A phenylalanine on one helix of bacterial adenosylcobinamide kinase, the target here, marks a hydrophobic surface bordered by polar loops. A 64-residue minibinder is modelled against it. All structures and binding effects below come from computation, and none has been measured.

Target: MSRIVLVTGGARSGKSRLAEGMALAYGDPLGYVATGRAGDGEMAERIARHRQRRGSMWQTMEEPLLLKEVIVGHDGYFKAILVDCVTLWLSNLLFAHNDRGRVLDEVRELADVLPNLATPLVLVTNEVGAGIVPENALARTFRDLAGEANQILASAADEVHVAMCGLPLKLKG

Starting binder: EKIKYSKKELLEFIDSLRSGTDGENAKALEKAEKRFEKADTEDQEYLRKAFFFALQRYLESKQD

Predicted starting complex, target first:
Amino acid sequence: MSRIVLVTGGARSGKSRLAEGMALAYGDPLGYVATGRAGDGEMAERIARHRQRRGSMWQTMEEPLLLKEVIVGHDGYFKAILVDCVTLWLSNLLFAHNDRGRVLDEVRELADVLPNLATPLVLVTNEVGAGIVPENALARTFRDLAGEANQILASAADEVHVAMCGLPLKLKG
Amino acid sequence: EKIKYSKKELLEFIDSLRSGTDGENAKALEKAEKRFEKADTEDQEYLRKAFFFALQRYLESKQD
């Protein structure tokens, strides 16, 4: 039985649906960590849809920055925790620190606690570099940061899945 | 490891993201690009905020 699952993919790949299905298989109750900031836009709607669709089975935790802390602090409370998503978490950290090295240190700190968790964890991330990426220094900075972070997390995960063209493929585990 | 910004690089970044984005996020990026083009500043805090506004609009468009 895998405890730590990473799910990745590009835009419109089906990765969120795949990850949600994996979390649902663990039962009720479930934790949902939203790392996107709720506003009056698409992210607020995404969070609201999640709450409404699943009723009391899901407990939503909005945490744009302190991901390790919220996961560890709720270890043992849920049948599984779904994190949506690593990519937005990385952008929030980069905004807070303006320093890629400090961002990667936080990613390593999260990866270091994953083996000790009792709660199954499903992490959703993105294949930023597999899409059309602009050729300029700022775009490359985030692309490379996200790629490095995904490698760190994939190394710590028990399973890695990619959603591609609406089809799941198991890369690890 | 600290990111330094220039107005020129940021405008290129926003323009590149806008062309790869659609819907409400593309409209937000277009408005931001026009506002930022008018700004006469190399203030690092202002440029940093504009960068992350644009980055977040782009990343939100790539969810799912």
């Amino acid at each position: 039985m895998s405890r730590i699952v990473l799910v990745t993919g590009g835009a419109r790949s089906g990765k969120s649906r795949l990850a949600e299905g994996m979390a649902l298989a663990y039962g009720d109750p479930l934790g949902y960590v939203a790392t996107g900031r709720a506003g009056d836009g698409e992210m607020a709607e995404r969070i609201a849809r999640h709450r409404q669709r699943r009723g009391s089975m899901w407990q939503t935790m909005e945490e744009p920055l302190l991901l390790k802390e919220v996961i560890v602090g709720h270890d043992g409370y849920f049948k599984a925790i779904l994190v949506d998503c690593v990519t937005l978490w990385l952008s929030n950290l980069l905004f807070a620190h303006n320093d890629r090295g400090r961002v990667l240190d936080e990613v390593r700190e999260l990866a270091d606690v994953l083996p000790n968790l009792a709660t199954p964890l499903v992490l959703v991330t993105n294949e930023v570099g597999a899409g059309i990426v602009p050729e300029n220094a700022l775009a490359r900075t985030f692309r490379d940061l996200a790629g490095e972070a995904n490698q760190i997390l994939a190394s710590a995960a028990d399973e890695v899945h990619v959603a591609m063209c609406g089809l799941p493929l198991k890369l690890k585990g | 490891e600290k990111i330094k910004y220039s107005k020129k690089e940021l405008l290129e970044f926003i323009d590149s993201l806008r062309s790869g984005t659609d819907g409400e996020n593309a409209k937000a990026l277009e408005k931001a690009e026009k506002r930022f083009e008018k700004a006469d500043t190399e203030d690092q805090e202002y440029l940093r905020k504009a960068f992350f506004f644009a980055l977040q609009r782009y990343l939100e468009s790539k969810q799912d």

The binder's third helix lies along the target's Leu88, Leu94, Phe95 and Phe142. Its N-terminus pairs with the target loop around Asn98, and its C-terminus reaches the loop around Arg12. Each round edits the reference, meaning the best binder so far, and is compared with it. Edits come in groups, so individual effects can only be inferred.

## Round 1: positions 56 and 58

With Gln56Met and Tyr58Thr in the third helix, the binder is predicted to bind worse. Met56 rests against the target's Leu88 but gives up glutamine's hydrogen bond to Asn92. The short Thr58 loses tyrosine's bond to the target's Ile132 backbone. The new packing apparently does not repay these polar losses.

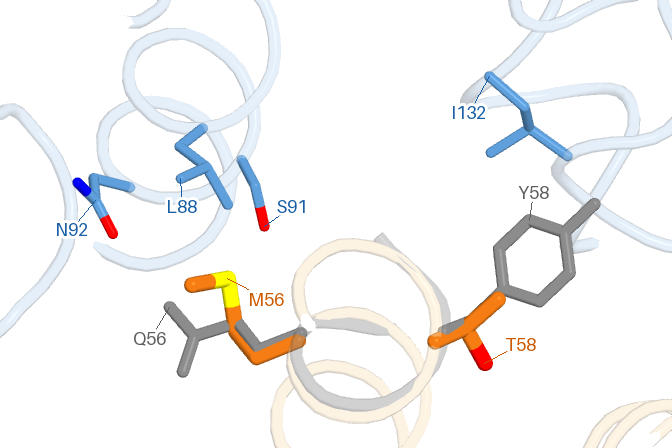
Gln56Met and Tyr58Thr near Leu88, Ser91, Asn92 and Ile132, with old side chains gray, new ones orange and target residues blue. Throughout, dashed lines are the polar contacts of just the one model drawn; the text follows the consensus of the predictions, so the two can differ.

## Round 2: positions 2 and 17

Lys2Tyr with Leu17Asp is predicted to be very harmful. The variant cannot be placed reliably on the target. Lys2 hydrogen-bonds to the target's His97 backbone in the reference, while Leu17 has no consistent target contact. A charge at position 17 may disturb the binder's own first helix.

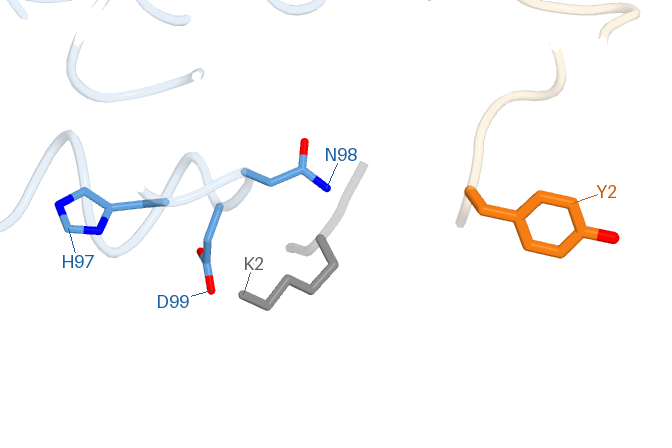
Lys2Tyr, overlaid on the reference pose, beside the target's His97, Asn98 and Asp99.

## Round 3: positions 59 and 64

Leu59Phe and Asp64Leu give a binder predicted to bind far more weakly. Phe59 keeps leucine's contacts with the target's Thr87, Leu88 and Phe142 and adds Val128, though the ring may crowd this spot. At the C-terminus, Leu64 forfeits the salt bridge to the target's Arg46 and a backbone bond to Ser13.

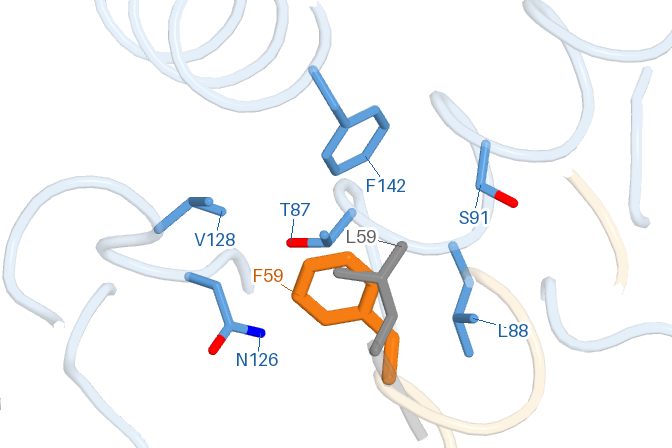
Leu59Phe among the target's Thr87, Leu88, Val128 and Phe142.

## Round 4: positions 16 and 59

The pair Ser16Gly and Leu59Gly is predicted to bind worse. Gly59 only grazes the target's Leu88, leaving Thr87 and Phe142 without leucine's packing. Position 16 makes little contact either way. Glycine also tends to destabilize helices, and both edits fall within one.

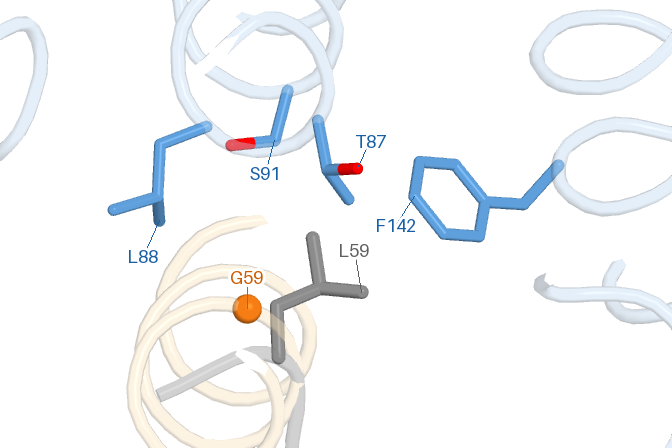
Leu59Gly facing the target's Thr87, Leu88, Ser91 and Phe142.

## Round 5: positions 1, 2 and 52

Together, Glu1Ser, Lys2Arg and Phe52Ile are predicted to bind better. Ser1 retains the backbone pairing with the target's Arg100 and adds hydrogen bonds to that residue and Asp99. Arg2 lies against the target's Asp99, trading away lysine's bond to His97 but also its proximity to the like-charged Arg102. Ile52 covers the target's Leu94 and Phe95 as phenylalanine did.

The binder's Ser16 also gains a bond to the target's Asn136. A better-fitting N-terminus is a plausible explanation, and all three edits enter the reference.

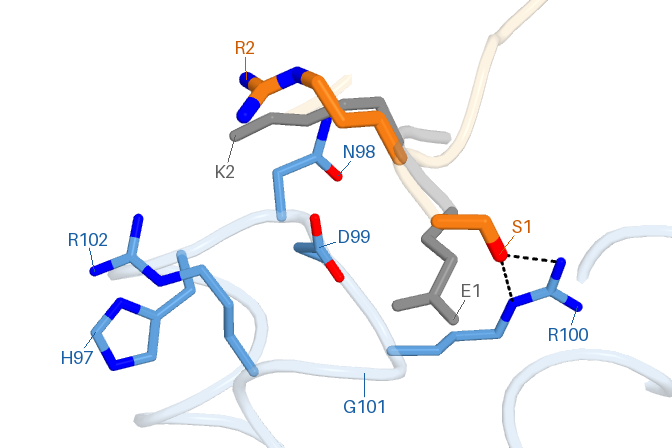
Glu1Ser and Lys2Arg along the target loop from His97 to Arg102.

## Round 6: positions 2, 52 and 56

Arg2Lys, Ile52Val and Gln56Asn are predicted to make binding much worse. Lys2 only brushes the target's Asp99, while Val52 still reaches Leu94 and Phe95. Asn56 touches the target's Leu88 and keeps a hydrogen bond to Ser91 but loses the one to Asn92, suggesting that glutamine's length matters.

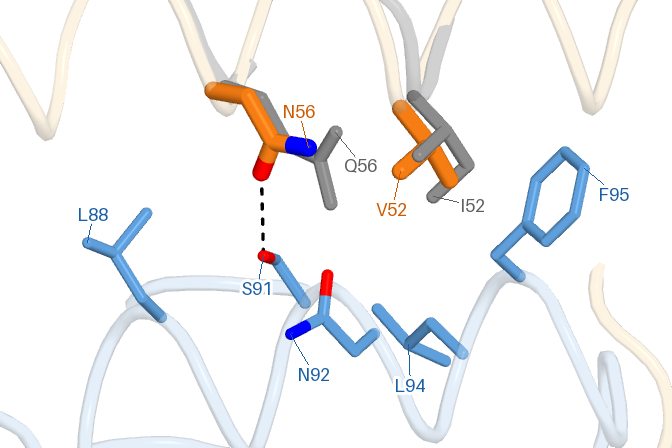
Ile52Val and Gln56Asn beside the target's Leu88, Ser91, Asn92, Leu94 and Phe95.

## Round 7: positions 48 and 56

A binder carrying Arg48His and Gln56Glu is predicted to bind far more weakly. His48 keeps arginine's bond to the target's Phe95 backbone and adds one to Leu94. Glu56 exchanges hydrogen bonds with the target's Ser91 and Asn92 for a salt bridge to Arg37. The binder's Ile3 and Tyr5 also lose bonds to the target's Asn98, so the new pairings seem to come at the expense of established ones.

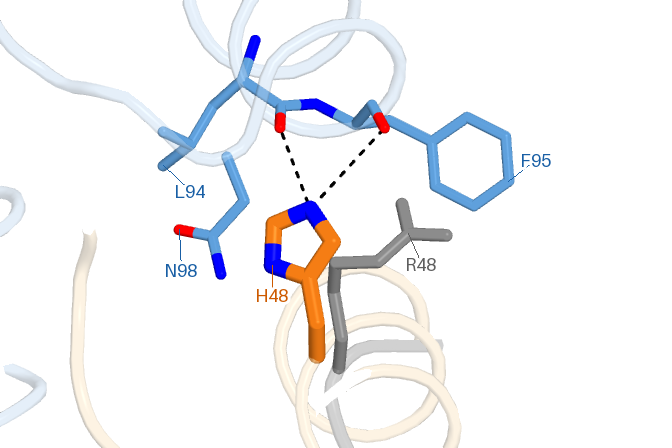
Arg48His next to the target's Leu94, Phe95 and Asn98.

## Round 8: positions 55 and 64

Leu55Phe with Asp64Arg is predicted to be harmful. Phe55 stays on the target's Phe142 but shifts from Ser91 to Ala139. Asp64 rests on the target's Ser16 in the reference, whereas Arg64 forms a salt bridge with Glu42 and a backbone bond with Arg12, whose positive charge may repel it. At the far end, the binder's Ser1 loses backbone bonds.

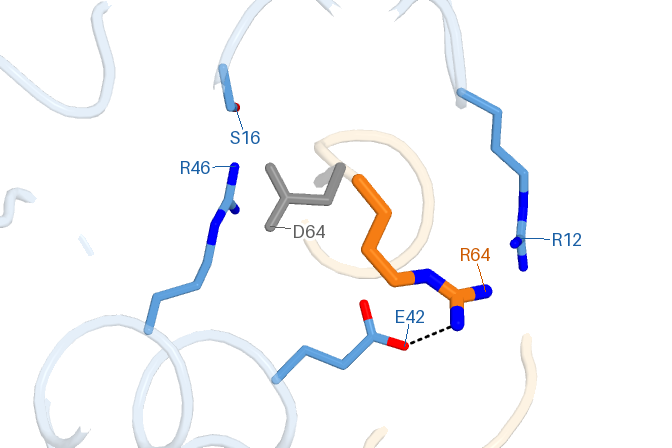
Asp64Arg among the target's Arg12, Ser16, Glu42 and Arg46.

## Round 9: positions 16 and 55

After Ser16Glu and Leu55Val, the binder is predicted to bind more weakly. Glu16 still touches the target's Pro134 but lacks serine's hydrogen bond to Asn136. Val55 keeps the target's Phe142 and, like phenylalanine, loses Ser91. The binder's Phe13 also slips off the target's Asn136 and Leu138, suggesting a looser first helix.

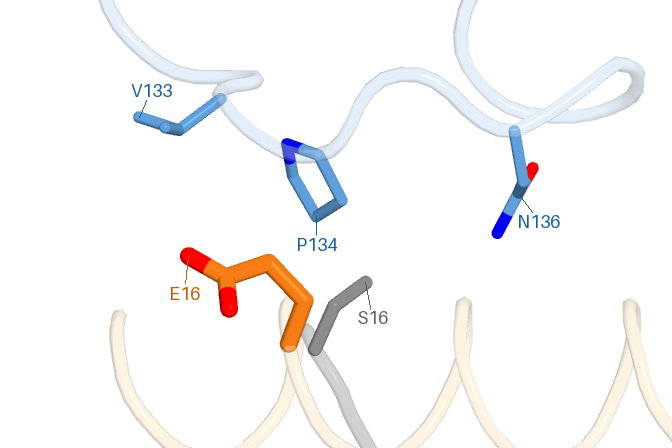
Ser16Glu near the target's Val133, Pro134 and Asn136.

## Round 10: positions 3 and 63

Ile3Leu combined with Gln63Asp is predicted to bind worse. Leu3 preserves isoleucine's contacts with the target's Leu94, Asn98 and Thr141, losing only Arg100. Gln63 leans on the target's Arg46, and Asp63 adds a salt bridge there. It also approaches the target's Asp84, however, where repulsion could cancel the benefit.

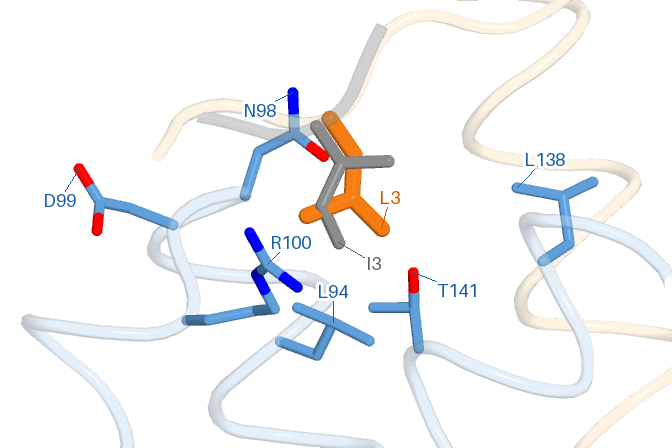
Ile3Leu with the target's Leu94, Asn98, Arg100 and Thr141.

## Round 11: positions 12 and 52

Glu12Asp and Ile52Glu are predicted to be harmful in combination. Either acid at position 12 scarcely meets the target's Asn136. Glu52 forms a salt bridge with the target's Arg37 and stays on Phe95 but leaves Leu94. A carboxylate is probably a poor cover for this hydrophobic pair.

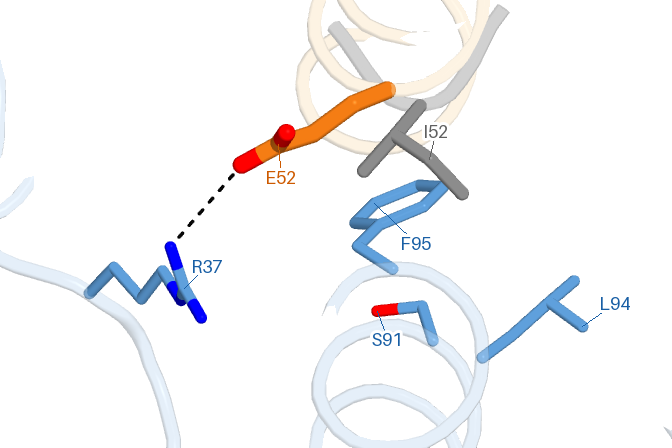
Ile52Glu near the target's Arg37, Ser91, Leu94 and Phe95.

## Round 12: positions 24, 48 and 64

With Glu24Lys, Arg48Asp and Asp64Asn, the binder is predicted to bind far worse. Its placement becomes uncertain, so no new contacts can be read. In the reference, these positions meet the target at Glu42, at Phe95 and Asn98, and at Ser16, respectively. Two charges are reversed and a third removed, and their effects cannot be separated.

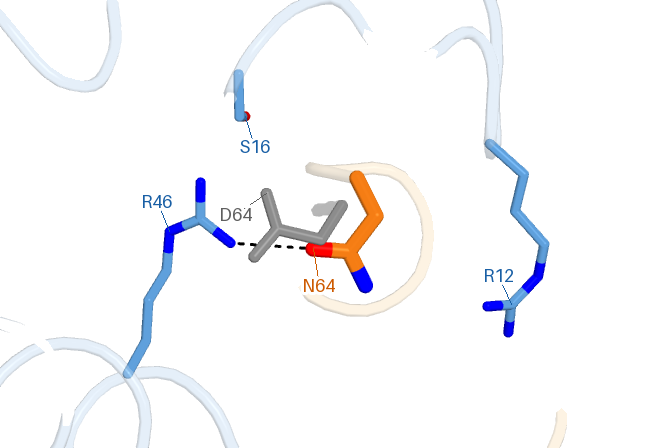
Asp64Asn with the target's Arg12, Ser16 and Arg46.

## Round 13: positions 3, 5 and 51

The set Ile3Ser, Tyr5Met and Phe51Trp is predicted to be very harmful. No dependable binding arrangement emerges. In the reference, these residues jointly cover the target's Leu94, Leu138 and Thr141 and hydrogen-bond to Asn98. Serine removes hydrophobic bulk, methionine lacks tyrosine's hydroxyl, and tryptophan may be too large.

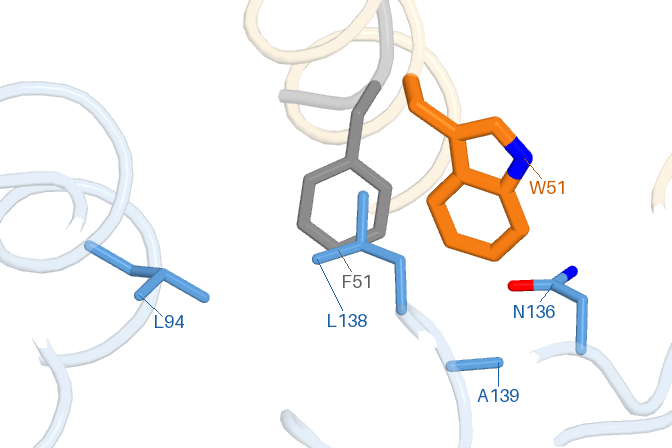
Phe51Trp with the target's Leu94, Asn136, Leu138 and Ala139.

## Round 14: positions 3 and 52

Ile3Arg with Ile52Arg is predicted to bind far more weakly. Again the binder finds no well-defined position. Both isoleucines sit against the target's Leu94 in the reference, and two long, positively charged side chains are unlikely to suit that nonpolar surface.

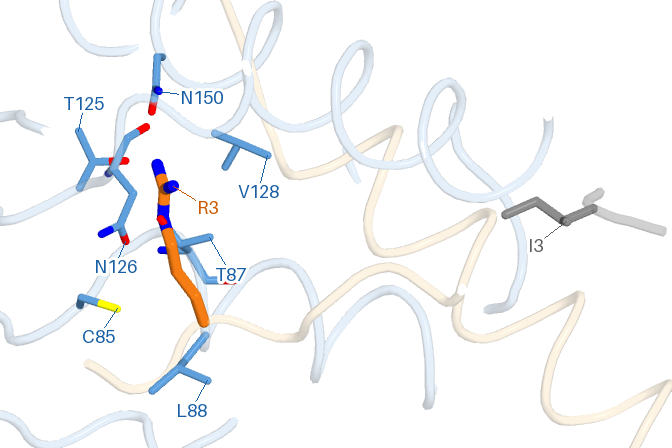
Ile3Arg, overlaid on the reference pose, with target residues including Cys85, Thr87, Leu88 and Asn126.

## Round 15: positions 13, 59 and 60

Phe13Leu, Leu59Thr and Glu60Phe yield a binder predicted to bind worse. Leu13 keeps the target's Leu138 and Ala139 but swaps Asn136 for Pro134, and Thr59 no longer reaches Phe142. Phe60 spreads beyond the target's Met43 onto Glu42, Arg46 and Leu88, while the binder's Glu24 and Asn25 lose their bonds to Glu42. The broader packing does not appear to offset these losses.

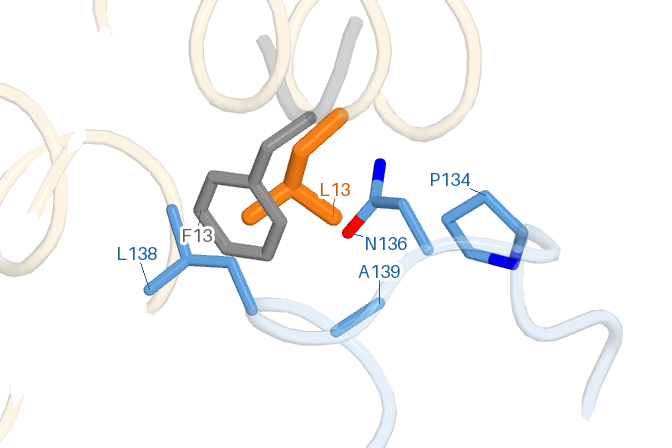
Phe13Leu against the target's Pro134, Asn136, Leu138 and Ala139.

## Round 16: positions 48 and 51

Arg48Leu with Phe51Tyr is predicted to bind more tightly. Leu48 gives up arginine's bond to the target's Phe95 backbone and instead packs against that residue, still touching Asn98. Tyr51 leaves the target's Leu94 but stays on Leu138 and hydrogen-bonds to its backbone. Nonpolar cover for Phe95 and a well-placed hydroxyl could both contribute, and both edits are carried forward.

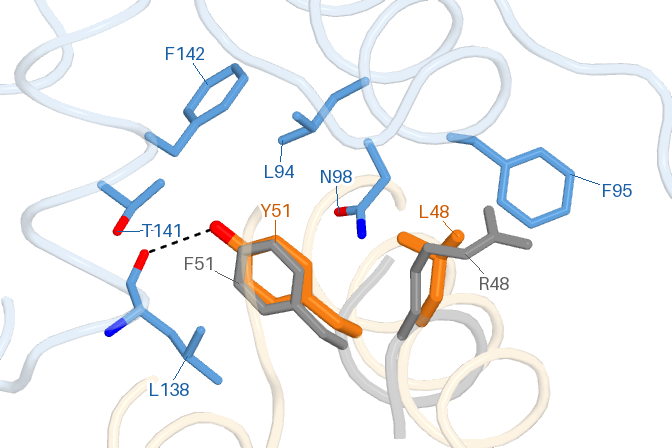
Arg48Leu and Phe51Tyr beside the target's Leu94, Phe95, Asn98 and Leu138.

## Round 17: positions 3, 51 and 60

The combination of Ile3Leu, Tyr51Phe and Glu60Ile is predicted to bind more weakly. Leu3 reproduces isoleucine's contacts, and Ile60 adds the target's Glu42 to glutamate's Met43 and Leu88. Phe51 regains the target's Leu94 but loses the bond to the Leu138 backbone. This fits a useful role for the hydroxyl without isolating it.

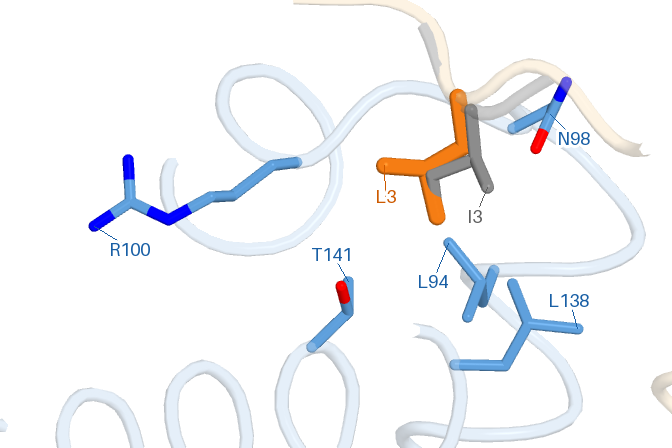
Ile3Leu among the target's Leu94, Asn98, Leu138 and Thr141.

## Round 18: positions 10 and 63

With Leu10Val and Gln63Met, the binder is predicted to bind better. Val10 largely withdraws from the target's Leu138. Met63 loses glutamine's hydrogen bond to the target's Asp84 but nestles among Met43, Arg46, Asp84, Cys85 and Leu88, while its backbone bonds to Lys15 as well as Ser16. Filling this recess with a flexible, uncharged side chain is the likelier source of the gain. Both edits are kept.

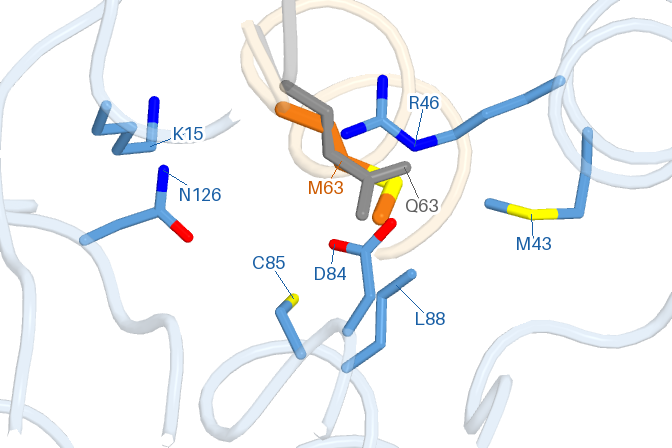
Gln63Met among the target's Lys15, Met43, Arg46, Asp84, Cys85 and Leu88.

## The final design

The round 18 binder is the best overall and is predicted to bind far better than the start, with a confidently modelled interface. It carries Glu1Ser, Lys2Arg, Leu10Val, Arg48Leu, Phe51Tyr, Phe52Ile and Gln63Met.

Final binder: SRIKYSKKEVLEFIDSLRSGTDGENAKALEKAEKRFEKADTEDQEYLLKAYIFALQRYLESKMD

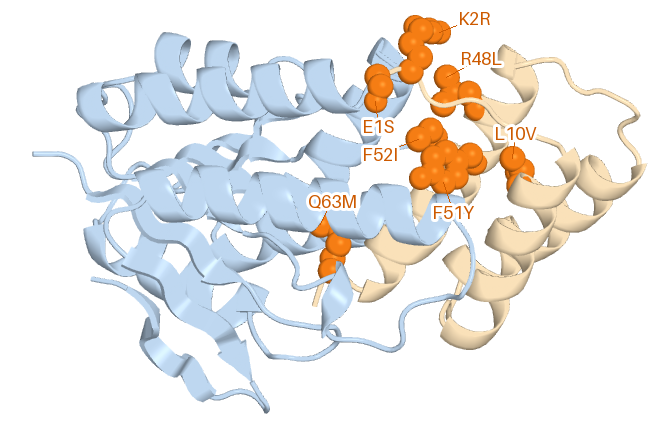
The whole final complex, with the target pale blue, the binder pale orange and side chains that differ from the start as orange spheres.

## What the target wants

The predictions favor medium-sized aliphatic residues along the binder's third helix: Leu48 and Ile52 over the target's Phe95, Leu55 against Phe142, and Leu59 against Thr87, Leu88 and Phe142. They also favor binder Phe13 on the target's Leu138, and binder Met63 in the recess by Met43 and Cys85.

Polar groups are favored where they meet specific partners. The binder's Tyr51 bonds to the target's Leu138 backbone, Gln56 spans Ser91 and Asn92, and Ser16 reaches Asn136. At the ends, the binder's Ser1, Ile3 and Tyr5 hold the target's Asn98 loop, while its Asp64 pairs with Arg46.

Though no edit is tested alone, the predictions disfavor charges at binder positions 3 and 52, larger or smaller replacements for its Leu55 and Leu59, and substitutes for its Gln56. A new salt bridge is no assurance of tighter predicted binding, particularly when it displaces existing contacts or brings like charges together.